Q: The target is a GAF domain-containing protein from Mycolicibacterium, with this sequence: MSGGGVCDAVELDAAMTELVRRSSGGANPDHYVILAKIVMAAAEQLPAVDHAGVALFGESGVIRSLAATDGDALMLDHVQRLCGQGPGCQCAADGRAVHVDDLSVEKRWPAFVEQTSALTPIRSILMFPLLADGGDSAVLAMSADGPSVFLADVVKAGSVFAKHAAGCLEAARSQPPVRCHVAAVGPRSRRPQGFSRWVRH

The starting minibinder is: MSDEERAEKQRNKFEKISKKIEKTEDEIMKEYLEYMRGLYKNLTDKIKKAIKKGNDEMISQLLQVLKLVVLQLFEVFMLYLKEKRSQ

This is the structural model for those sequences.
């Protein structure tokens, strides 16, 4: 018997809509803060979810973590970056949700499975596509240390977090880039593409 | 519990999230720093565990992840300072 109820998706959607709306005209750093709040809320509100994060999957295999609840969420992004494959990469390429029911028997991405199993306790994964722009695709990742945790009600509630994370990223895309001197950190593109404009301008 | 009671409980929880967004820019950045401090602590705890186990590969990968966390903190803080100057 699982503890605590999963949030009603309609009520969650209403609350998250207001959250995103209030910050849509905010300063450039607000989007990072809102994304952090969204992923922390996903793990808090969905007891079956142990880790959550949002990452950009860009051209040439660049993967950039924007928010994460913990080191395992970050490592999930990192393993895909190392292997050039994984459920997030697939989600970004297909524009459709990707579900790993039990990592220990997953066959689609052997290198990803090997490294994720070696570096994290993760056993199940759910990826939602958020937004695609100019070769960049954002993905919300949720994962758990137990297998088979992403049942229909959890998936439905998770999709609400995905909708609001997508709205946050859409709002960020419409703002003028802020010039900053961290371009050396991400010399992956000669021109800003989608969300990476925040770093280059 | 009635549907109405359940709905009200969820609205109250999400209202708390919304109120945090209404704070000043400085208060918002303090919350971000607390979030990042927690993330940093989680990573360093994992590194300590990897050291105890002698797992050099995990240490190496966790250090790469930690580096990216620090660089993102720098990026966000520089954007915050830029935003304050424009006000």

A: All structures and outcomes here are computed, and none has been tested experimentally.

Q: The first edit is Q61→N, in the binder's third helix. Q61 rests against the target's M75, H78 and L119 and hydrogen-bonds to H78. What does a shorter amide do?

A: Computed binding is about the same. N61 keeps those contacts, including the hydrogen bond, so either amide seems able to reach. The starting design stays.

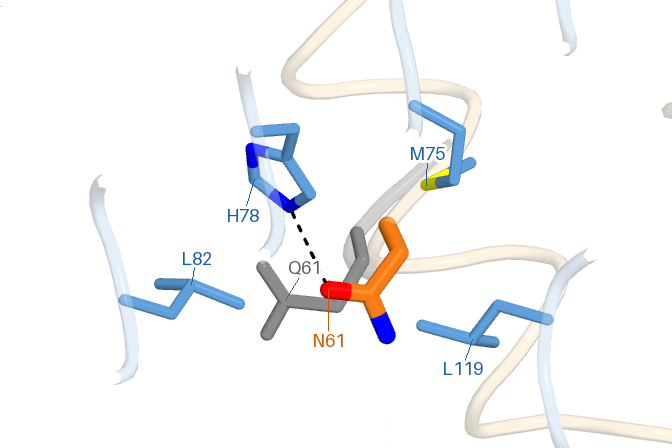
Q61→N near the target's M75, H78, L82 and L119, with the old side chain in gray, the new one in orange and target residues in blue. Here and below, any dashes link polar atoms that lie close in one sampled model; a bond that most other predictions lack is treated as absent in the text.

Q: What about K19→N, in the first helix, where the lysine only grazes the target's R22?

A: No real change is predicted. Asparagine also just brushes R22, and a residue this peripheral probably contributes little. The edit is not kept.

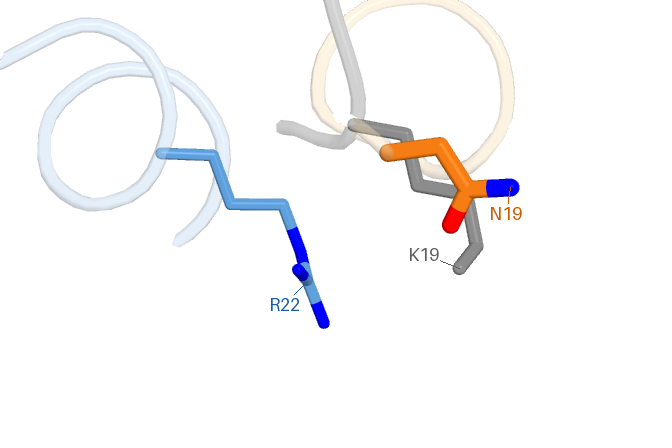
K19→N beside the target's R22.

Q: L71 in the third helix has no consistent contact with the target. How does L71→F fare?

A: It is computed to be unfavorable and is dropped. The ring only skims the target's P192, while the binder shifts, losing contact between its I21 and the target's L19 and between its Q72 and the target's Y32. The added bulk may disturb how the binder sits.

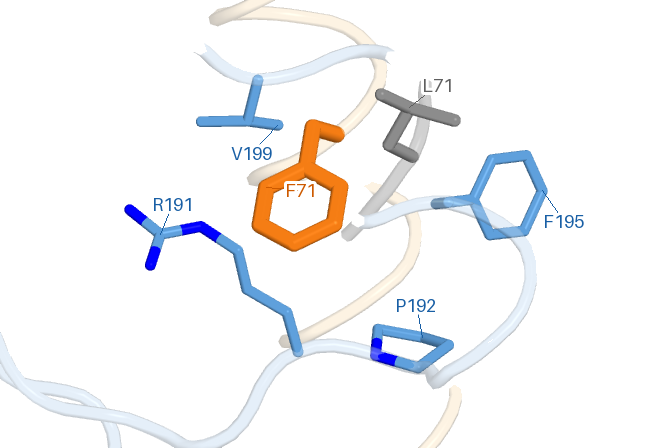
L71→F near the target's R191, P192, F195 and V199, with the old binder overlaid on the new pose.

Q: In the second helix, Y35 lies against the target's A36 and hydrogen-bonds to the backbone of A68. What happens with Y35→L?

A: The predicted loss is large, and Y35 stays. No reliable pose emerges, so there are no new contacts to describe. Leucine is shorter and lacks a hydroxyl, which suggests that tyrosine's reach, ring or hydrogen bond helps anchor the binder.

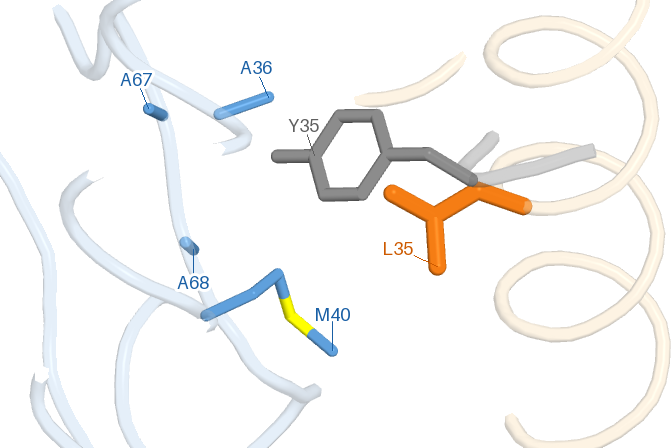
Y35→L overlaid on the earlier pose, near the target's A36, M40, A67 and A68.

Q: Next is L68→Q, in the third helix. The leucine makes only glancing contact with the target's R81.

A: This design is predicted to bind more tightly and becomes the best design so far. Q68 has no lasting target contact, the pose shifts, and the binder's I21 leaves the target's L19. These contacts don't explain the gain, though a polar side chain may suit a position that has little to bury itself against.

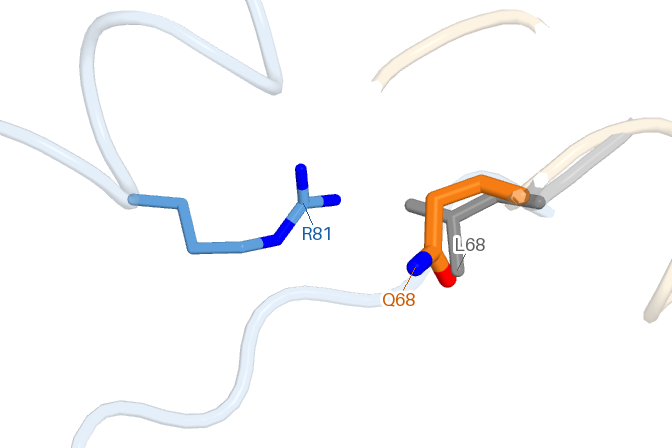
L68→Q near the target's R81.

Q: With Q68 in place, what does E57→Y do? This third-helix glutamate has no regular partner on the target.

A: Expected affinity is essentially unchanged. Y57 hydrogen-bonds to the target's Q115 and lies against Q115 and L119, but the pose shifts and the binder's Q61 stops packing against H78. The added contacts bring no net benefit, and E57 stays.

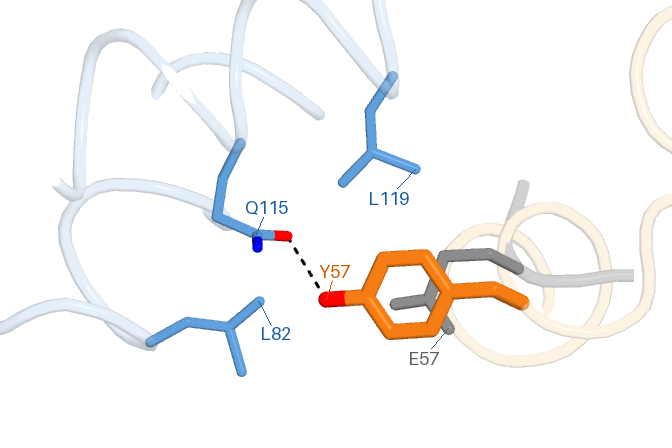
E57→Y near the target's L82, Q115 and L119.

Q: V76, also in the third helix, sits against the target's Y32. What follows from V76→E?

A: Computed binding goes down sharply, so valine is retained. The binder adopts a different pose, where E76 touches the target's R179 and hydrogen-bonds to the backbone of C180. Burying a carboxylate against an aromatic ring is costly, which may be why the original arrangement is abandoned.

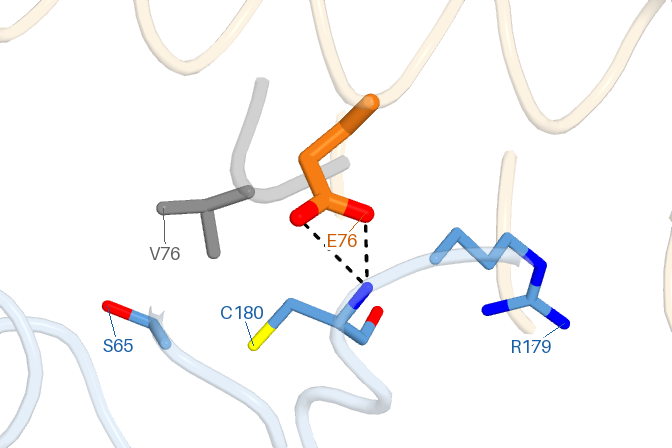
V76→E near the target's S65, R179 and C180, with the old binder overlaid on the new pose.

Q: And L39→T? This second-helix leucine nestles against the target's D70 and L74.

A: It is expected to reduce affinity and is set aside. T39 only brushes A68 and L74, probably because it is too short and polar to fill the leucine's space. The shifted pose also brings the binder's K20 near the target's K37, where the like charges may repel.

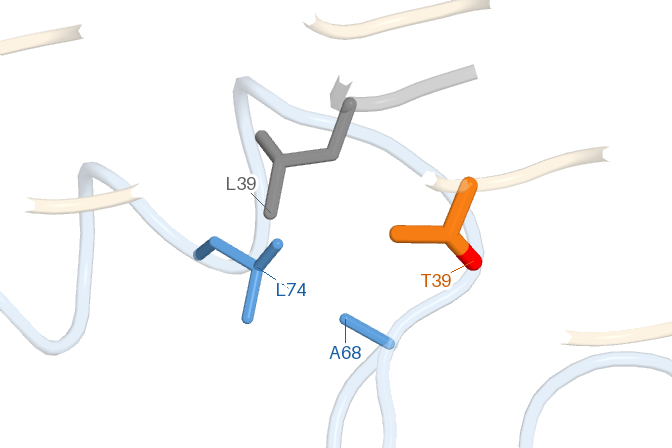
L39→T near the target's A68 and L74, with the old binder overlaid on the new pose.

Q: One turn along, N42 contacts the target's D70 and hydrogen-bonds to the backbone of G71. How does N42→Q compare?

A: The design is predicted to bind more weakly, so N42 remains. Glutamine keeps both interactions, but the pose shifts and the binder's Q61 no longer packs against the target's H78. The contacts give no clear cause; perhaps the longer side chain holds its hydrogen bond only by displacing the helix.

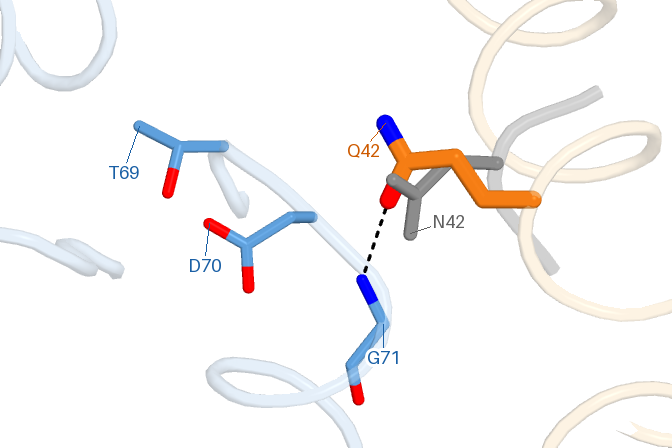
N42→Q beside the target's T69, D70 and G71.

Q: The third helix's Q72 lies against the target's strand residue L66 and hydrogen-bonds to its backbone. What about Q72→V?

A: That is computed to be strongly unfavorable and is discarded. The pose moves, and V72 finds no stable contact. Valine has neither the length nor the amide to engage the strand's backbone, so an anchor is likely lost.

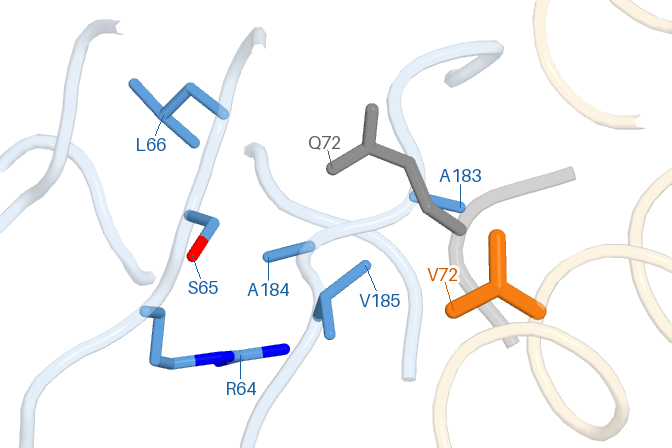
Q72→V near the target's R64, S65, L66 and A183 to V185.

Q: E25, in the loop between the binder's first and second helices, touches the target's A27. What does E25→L do?

A: Computed binding holds roughly level. In a shifted pose, the binder's L25 and M29 both meet the target's P29, while its Q64 and Q72 lose packing against H78 and L66, respectively. These changes may cancel out, and the edit is not carried forward.

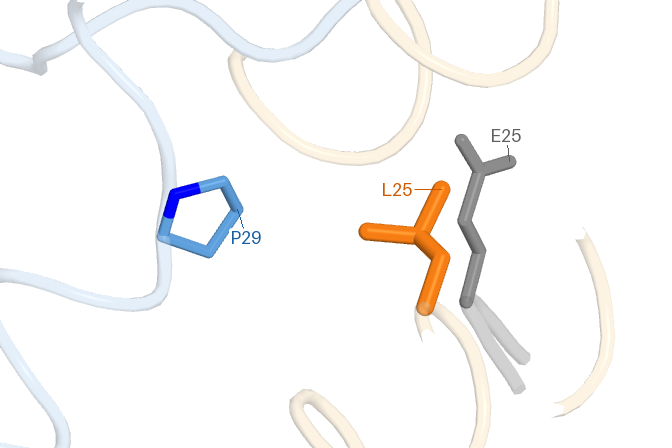
E25→L beside the target's P29, with the old binder overlaid on the new pose.

Q: V65 in the third helix fits among the target's L74, M75 and H78. What comes of V65→Y?

A: A large loss is predicted, with no dependable pose. Valine already meets several side chains of this target helix, and a tyrosine ring is probably too big for the space. V65 stays.

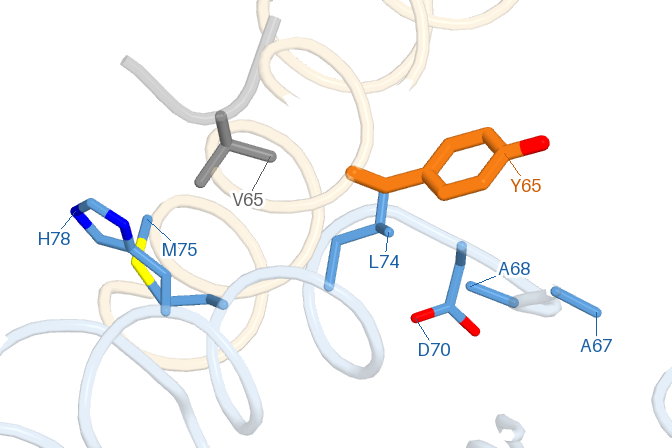
V65→Y overlaid on the earlier pose, near the target's A67, A68, D70, L74, M75 and H78.

Q: Now Y35→L is made in the design carrying Q68. It again replaces the tyrosine that contacts the target's A36 and the backbone of A68. What is the result?

A: It is expected to reduce affinity greatly here too, and is dropped. This time there is a pose, though a shifted one, with L35 merely grazing the target's D70 and G71. The binder's E25 gains a salt bridge to the target's R179, which apparently cannot replace the tyrosine's anchoring.

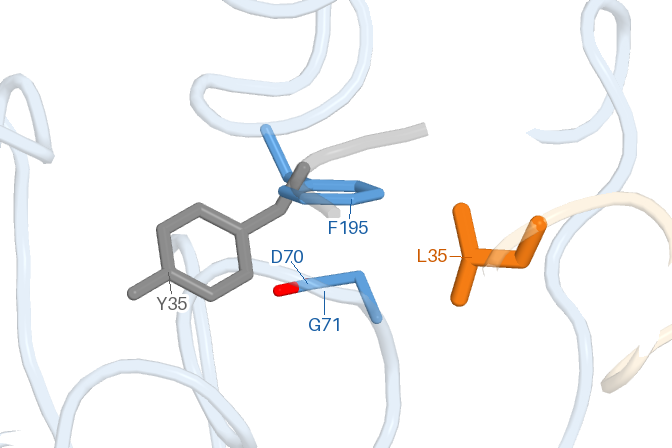
Y35→L near the target's D70, G71 and F195, with the old binder overlaid on the new pose.

Q: Near the start of the second helix, I28 rests on the target's G25 and V33. How does I28→T turn out?

A: It gives a predicted gain, and the design with T28 and Q68 is now the best design so far. T28 sits against the target's D30 and hydrogen-bonds to it. The pose shifts, costing the binder's Q61 and Q72 their packing against H78 and L66, though their hydrogen bonds persist. A small hydroxyl-bearing side chain plausibly suits the nearby carboxylate better than a hydrocarbon does.

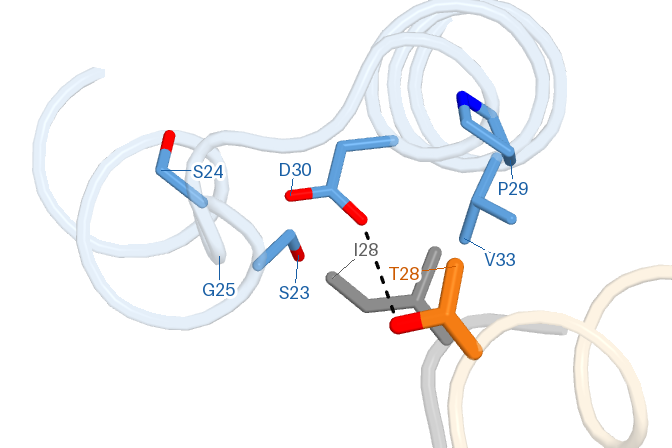
I28→T near the target's S23, S24, G25, P29, D30 and V33.

Q: On that design, what about E83→V? The glutamate, late in the third helix, lightly touches the target's A27, N28 and V178.

A: The edit is computed to be about neutral and is not kept. V83 settles against N28, and the binder's L43, Q61 and V76 gain packing against the target's L74, H78 and P29, respectively. Why these contacts add no benefit is unclear.

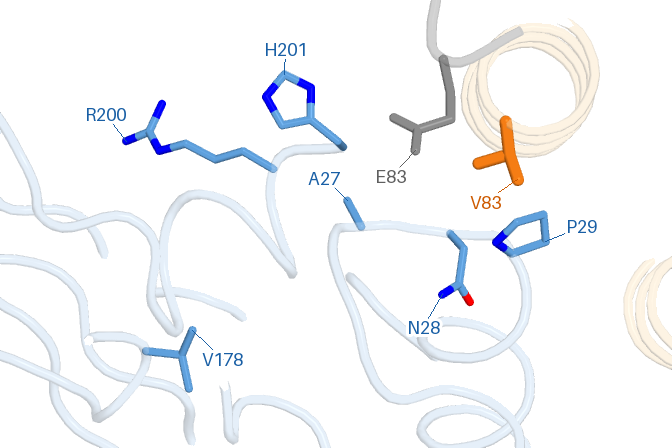
E83→V near the target's A27, N28, P29, V178, R200 and H201.

Q: L62 in the third helix leans on the target's M75. What does L62→Y bring?

A: Predicted affinity hardly moves, and L62 stays. Tyrosine keeps the M75 contact and adds hydrogen bonds to the target's D72 and the backbone of L119. There seems to be room for the ring, but the new bonds may only replace ones those groups made with water.

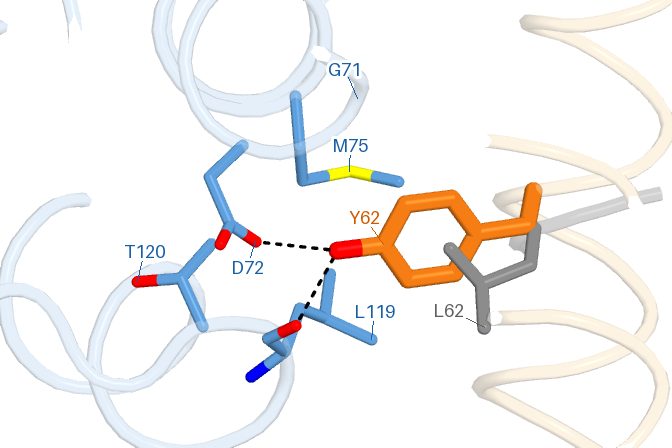
L62→Y near the target's G71, D72, M75, L119 and T120.

Q: Which design is best overall?

A: The one carrying L68→Q and I28→T. It is predicted to bind much more tightly than the start, with a confidently modelled interface. Its sequence is: MSDEERAEKQRNKFEKISKKIEKTEDETMKEYLEYMRGLYKNLTDKIKKAIKKGNDEMISQLLQVLKQVVLQLFEVFMLYLKEKRSQ

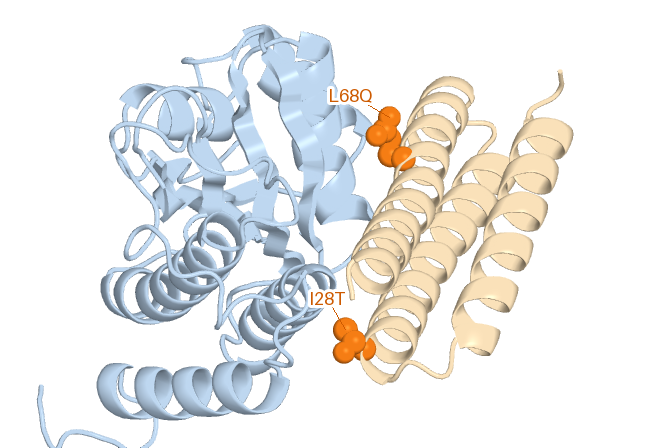
The final complex, with the target in pale blue, the binder in pale orange and the side chains that differ from the start as orange spheres.

Q: What does this target want from a binder?

A: The predictions favor an interface carried by the binder's second and third helices, with side chains that reach the target's backbone: tyrosine at 35 for A68, asparagine at 42 for G71 and glutamine at 72 for L66. They also favor well-fitted nonpolar residues: leucine at 39 against L74, and compact valines at 65 against L74, M75 and H78 and at 76 against Y32.

At the margins, they prefer threonine at binder position 28, facing the target's D30, and glutamine over leucine at 68. The binder's E31, K46 and E75 form modelled salt bridges with the target's K37, D72 and R64, respectively, though no edit tests them. Binder positions 19, 25, 57, 61, 62 and 83 tolerate the substitutions tried, without predicted benefit.

The predictions argue most strongly against leucine at 35, valine at 72, a bulky ring at 65 and a negative charge at 76. They also disfavor shrinking 39 to threonine, lengthening 42 to glutamine and enlarging 71 to phenylalanine.